The target was a cysteine-rich CPCC domain-containing protein from Moraxellaceae. Its site combined strands and loops, with aromatic and aliphatic side chains lying beside acidic ones.

Target sequence: MHNNMLHTCRICGYFDETIFPWGDDGKTPTFEICPCCNVEFGYEDIQISSIVKYREKWMNSEKFNSSEKYLKQLDNISSQYFM

Starting sequence of the 69-residue minibinder: SPEEADERELRRLLREKSALHQELMPLLNKIRNDGGSDEVMSEFEKKLREMREVHKKMRAVEARLAAYQ

The predicted pose of the binder on its target:
């Protein structure tokens, strides 16, 4: 069973075993702030359209720098959150 | 001691976080199920701002507690 999604930000793919953006059931957001992209879990990451819009904003921001690290991090995101 | 005071403050903040979380979930469910009226959205965003403040205070307390090592 692959539960890496439970520990992964839907926007930017930030992964840390200590975070649960949408709880241990994947349905109950923590309302915490992603340390990478600053999204609030349970607010801007509910609907696919909002996820795509927030990700575009983040990828166009000065915080994102097309580095190998951030491009590889995007690989952690389930395909359902890309559209 | 300042460390003991910070430990008490963290426990207080954890209780406040839990209470806010319990208040946020019904609002979120209304938004997901019904699309959220202006009144529901306003209350949700108000509670989110309160939760942001709790998280900010918790991070500050946690940083001080780590520094006492």
């Amino acid at each position: 069973m692959h539960n890496n999604m439970l520990h992964t930000c839907r926007i930017c793919g930030y992964f840390d075993e200590t975070i649960f953006p949408w709880g241990d059931d994947g349905k109950t957001p923590t309302f915490e702030i992603c340390p990478c992209c600053n999204v609030e879990f349970g607010y801007e990451d509910i609907q696919i359209s909002s996820i795509v819009k927030y990700r575009e904003k983040w990828m166009n921001s000065e915080k994102f720098n097309s580095s190998e690290k951030y491009l590889k991090q995007l690989d952690n995101i389930s395909s359902q959150y890309f559209m | 001691s300042p460390e003991e005071a910070d430990e008490r403050e963290l426990r207080r903040l954890l209780r406040e976080k839990s209470a806010l979380h319990q208040e946020l979930m019904p609002l979120l469910n209304k938004i997901r199920n019904d699309g959220g009226s202006d009144e529901v959205m306003s209350e949700f965003e108000k509670k989110l701002r309160e939760m942001r403040e709790v998280h900010k205070k918790m991070r500050a307390v946690e940083a001080r507690l780590a520094a006492y090592q």

Two binder helices faced the site, the first meeting target T28, P29, F31 and I46, and the second target F31, E32, E40 and Y43. All structures and effects on binding described here came from computation, not experiment.

The first design made M25W in helix 1, where methionine had rested against target T28, P29 and F31. Predicted affinity fell. The variant could not be placed reliably on the target, perhaps because a rigid indole did not fit where a flexible chain had.

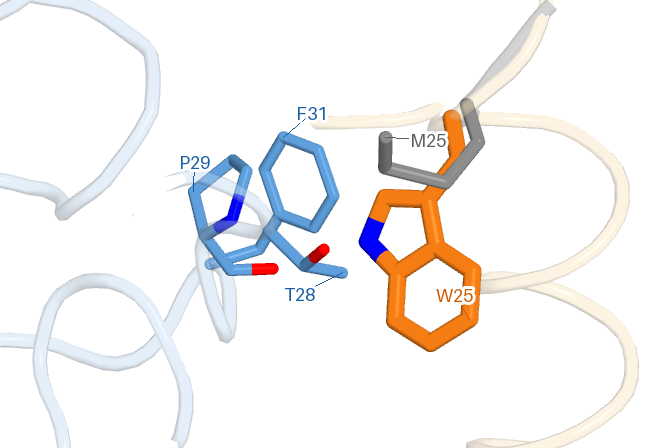
Binder M25W laid onto the earlier pose, with the old side chain gray, the new one orange and target T28, P29 and F31 blue. Throughout, dashed lines are the polar contacts of just the one model drawn; the discussion ignores those that don't recur across predictions.

E45Y+L48N+H55N changed helix 2, where E45 had hydrogen-bonded to target Y43, L48 had touched target F31, E40 and Y43, and H55 had met target E32. The combination was predicted to impair binding. Its binding mode was uncertain; polar asparagine may have suited the aromatic surroundings of binder position 48 poorly, but that substitution was not isolated.

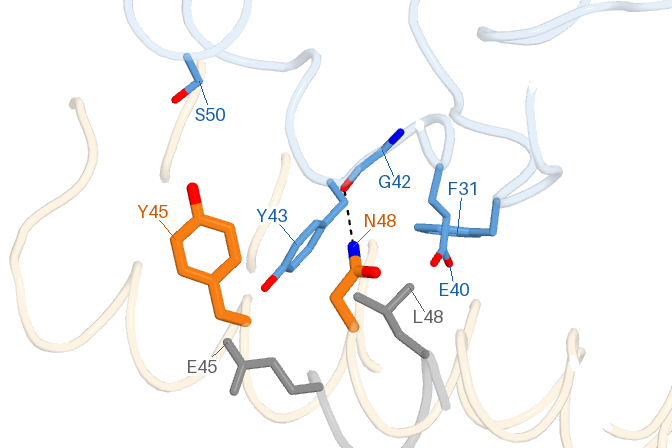
Binder L48N and E45Y with target F31, E40, G42, Y43 and S50.

F44T replaced a helix 2 phenylalanine that lay against target F31 and Y43. Predicted affinity was lower than for the starting design. No dependable complex emerged, and small, polar threonine probably could not cover those two rings.

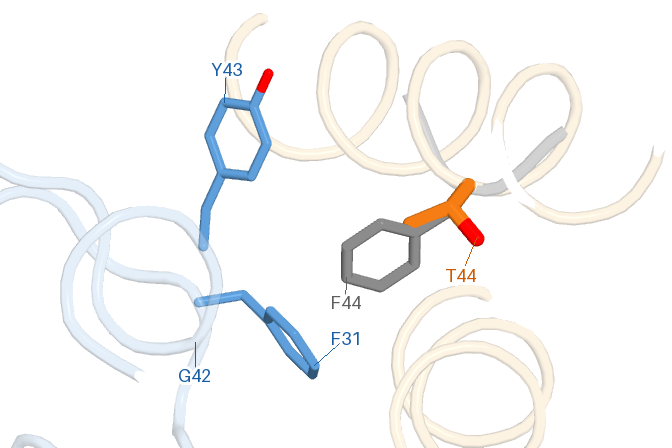
Binder F44T overlaid on the earlier pose, beside target F31, G42 and Y43.

In L24F+E45I, the original leucine had touched target F31 and the glutamate had hydrogen-bonded to target Y43. Predicted affinity fell, so the starting design remained the current lead. New contacts could not be assigned, but isoleucine cannot form that bond, and phenylalanine may have crowded target F31.

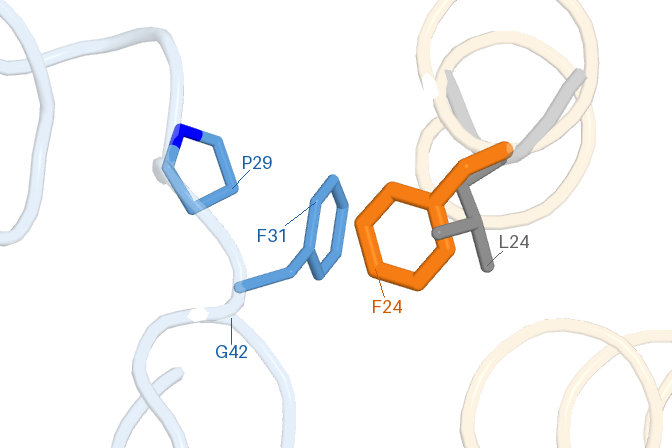
Binder L24F superimposed on the earlier pose, with target P29, F31 and G42.

D38P+H55L altered a helix 2 aspartate with no lasting target contact and the histidine beside target E32. The pair was predicted to improve binding and became the current lead. P38 made no persistent contact either, and L55 only grazed target F31 and E32. Elsewhere, binder L28 reached target F31, binder F44 reached target I46, and binder R32 hydrogen-bonded to the backbone of target K27. The helices may have settled differently against the site, though neither substitution could be credited alone.

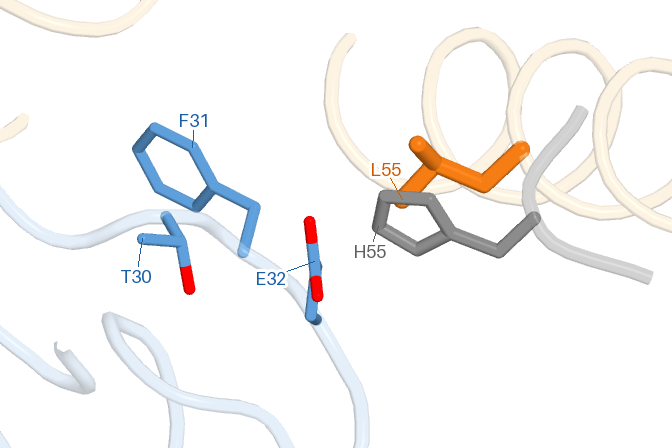
Binder H55L near target T30, F31 and E32.

R32L+E45D changed the arginine bonded to the backbone of target K27 and the glutamate bonded to target Y43. Predicted affinity was far lower than for the current lead. The binder's placement was unresolved. Leucine has no side-chain hydrogen-bond donor and aspartate has less reach than glutamate, so both bonds may have been lost.

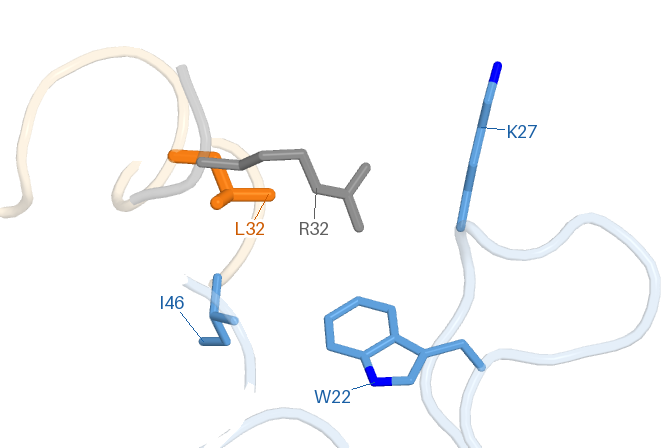
Binder R32L with target W22, K27 and I46.

H21Y+L24W involved two helix 1 residues touching target F31, with H21 also hydrogen-bonding to the backbone of target P29. Predicted affinity fell sharply. There was no trustworthy arrangement to inspect, but two larger rings could have overfilled the space around target F31 and disrupted the backbone bond.

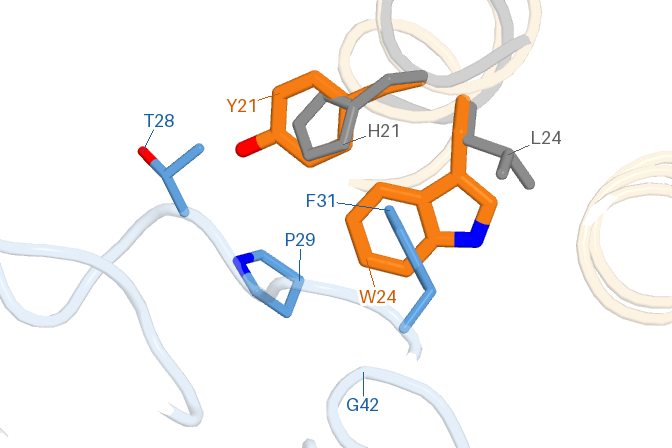
Binder H21Y+L24W laid onto the earlier pose, with target T28, P29, F31 and G42.

E45H changed only the glutamate that leaned on target Y43 and hydrogen-bonded to it. This was predicted to impair binding severely. The modelled complex was unreliable. A carboxylate is a good acceptor for a tyrosine hydroxyl, and histidine probably could not reproduce its reach and geometry.

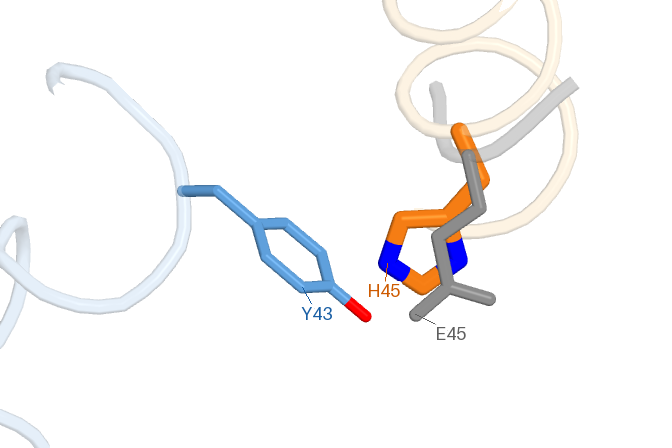
Binder E45H beside target Y43.

F44I+E45D exchanged the phenylalanine then touching target F31 and I46, together with the glutamate partner of target Y43. Predicted affinity was much lower, and no clear binding mode was found. Loss of aromatic surface and a shortened acid were both plausible causes, consistent with the single substitutions at these positions.

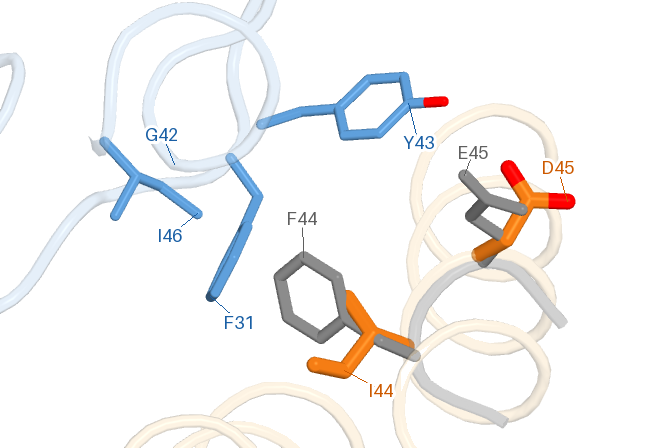
Binder F44I+E45D overlaid on the earlier pose, with target F31, G42, Y43 and I46.

R52L replaced the helix 2 arginine that formed a salt bridge with target E40. Predicted affinity fell steeply. Although the new contacts were uncertain, neutral leucine cannot pair with a carboxylate, which suggested that the charge pair mattered.

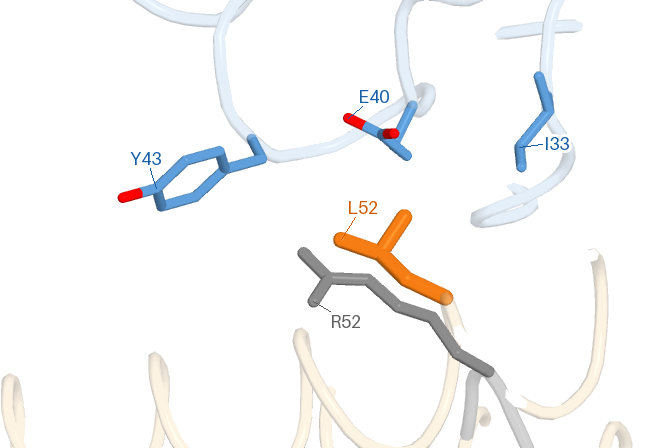
Binder R52L near target I33, E40 and Y43.

L28F changed a helix 1 leucine lying among target W22, P29, F31 and I46. Predicted affinity rose, and the substitution joined D38P+H55L in the current lead. F28 kept those neighbours and also reached target G42, probably because its broad ring filled this largely nonpolar patch more completely. Binder H21 gained contact with target T30, while binder F44 drew away from target I46 and binder M51 from target F31.

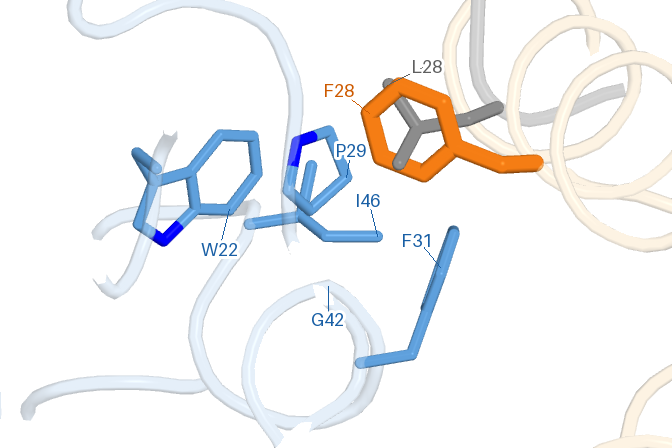
Binder L28F among target W22, P29, F31, G42 and I46.

H21N+F28M+L48R altered the histidine bonded to the backbone of target P29, the ring in that nonpolar patch, and the leucine against target F31 and Y43. Together they were predicted to impair binding greatly. The binder had no well-defined position. Burying arginine's charge beside the target's rings may have been costly, but its effect could not be separated from the other substitutions.

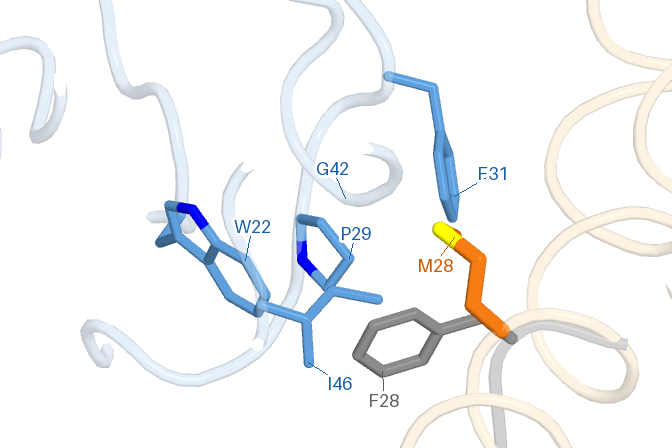
Binder F28M superimposed on the earlier pose, with target W22, P29, F31, G42 and I46.

L24A+L48A shortened two leucines that touched target F31, the second also touching target Y43. Predicted affinity was far lower. A24 still met target F31, but A48 kept only target Y43, and binder F28 lost target F31. Binder M51 regained that ring and binder R52 hydrogen-bonded to the side chain and backbone of target N38, apparently without making up for the thinner hydrophobic core.

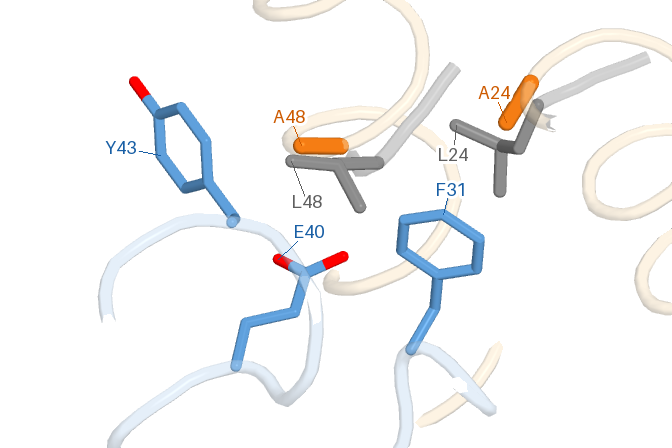
Binder L24A+L48A with target F31, E40 and Y43.

M51L replaced a helix 2 methionine that only brushed target T30 and F31. Predicted affinity fell. L51 nevertheless sat against target F31, and binder L48 gained contact with target E40, so the contacts did not explain the result.

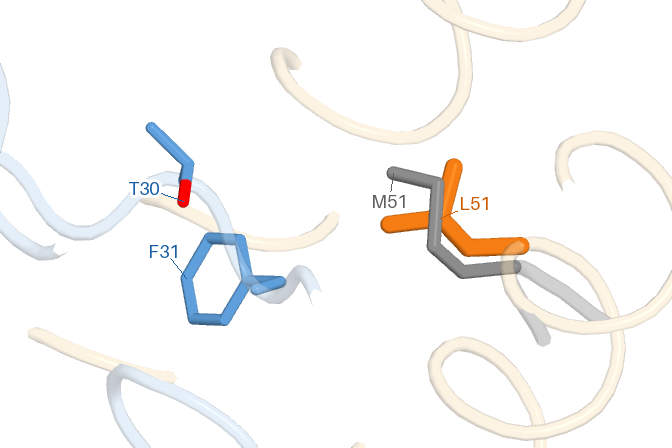
Binder M51L beside target T30 and F31.

P26V+F28L changed a helix 1 proline without stable target contact and the phenylalanine touching target W22, P29, F31, G42 and I46. The pair was predicted to impair binding substantially, and the complex could not be modelled with confidence. Returning to leucine presumably gave up the earlier gain. Because earlier leads with L28 had defined interfaces, removing proline may also have altered the helix's shape.

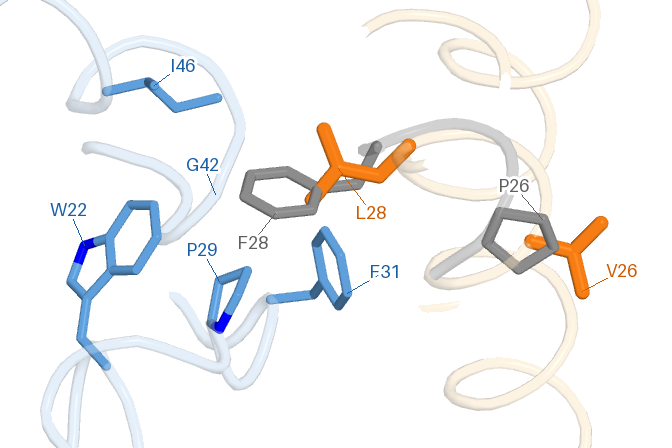
Binder P26V+F28L laid onto the earlier pose, with target W22, P29, F31, G42 and I46.

E3I+R32Q+E39D changed two acidic residues with no sustained target contact and an arginine that by then only skimmed target K27. Predicted affinity was higher, and all three were carried forward. Q32 lay against target I46, while I3 and D39 stayed out of the interface. The glutamine contact offered a possible explanation, although no design separated the three.

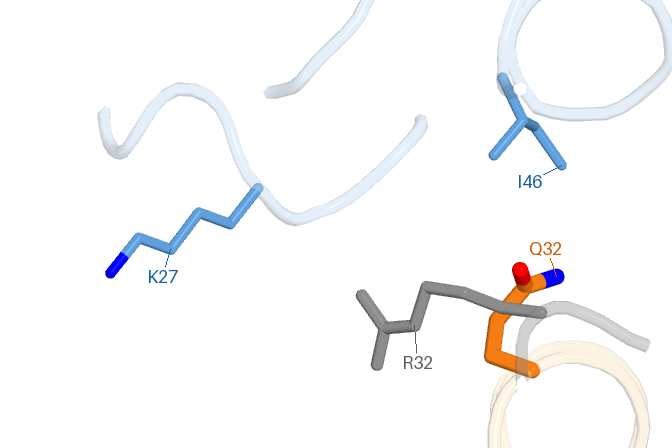
Binder R32Q with target K27 and I46.

That design was the best overall, carrying E3I+L28F+R32Q+D38P+E39D+H55L. Its predicted affinity was far higher than that of the starting design, and its interface was modelled with confidence.

Final sequence: SPIEADERELRRLLREKSALHQELMPLFNKIQNDGGSPDVMSEFEKKLREMREVLKKMRAVEARLAAYQ

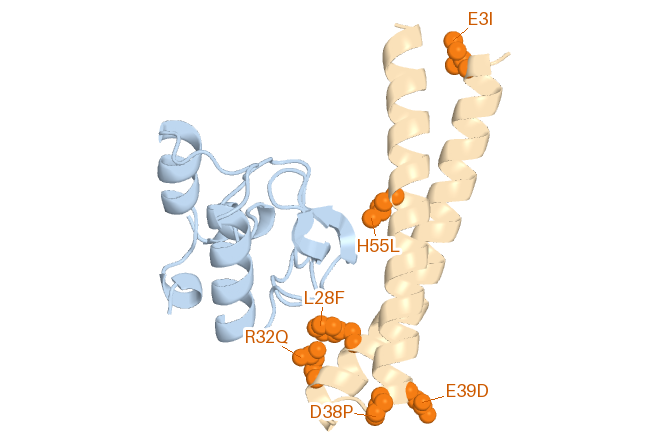
The whole final complex, with the target pale blue, the binder pale orange and side chains differing from the start as orange spheres.

Overall, the predictions favored a closely fitted hydrophobic surface around target F31, built from binder L24, M25, F28, F44 and L48. Phenylalanine suited binder positions 28 and 44, with medium-sized nonpolar chains at 24, 25 and 48. Around this core they favored three polar partners: binder H21 for the backbone of target P29, binder E45 for target Y43, and binder R52 for target E40. Single substitutions supported the choices at binder positions 25, 28, 44, 45 and 52, and methionine over leucine at 51, whereas 21, 24 and 48 were only changed in combination.

At the rim of the final model, binder K17 formed a salt bridge with target E32, binder L55 touched target E32 and I33, and binder Q32 touched target I46, though their individual contributions were untested. The predictions argued against large rings at binder positions 21, 24 and 25, against small or polar side chains in the core, and against giving up the glutamate at 45 or the positive charge at 52.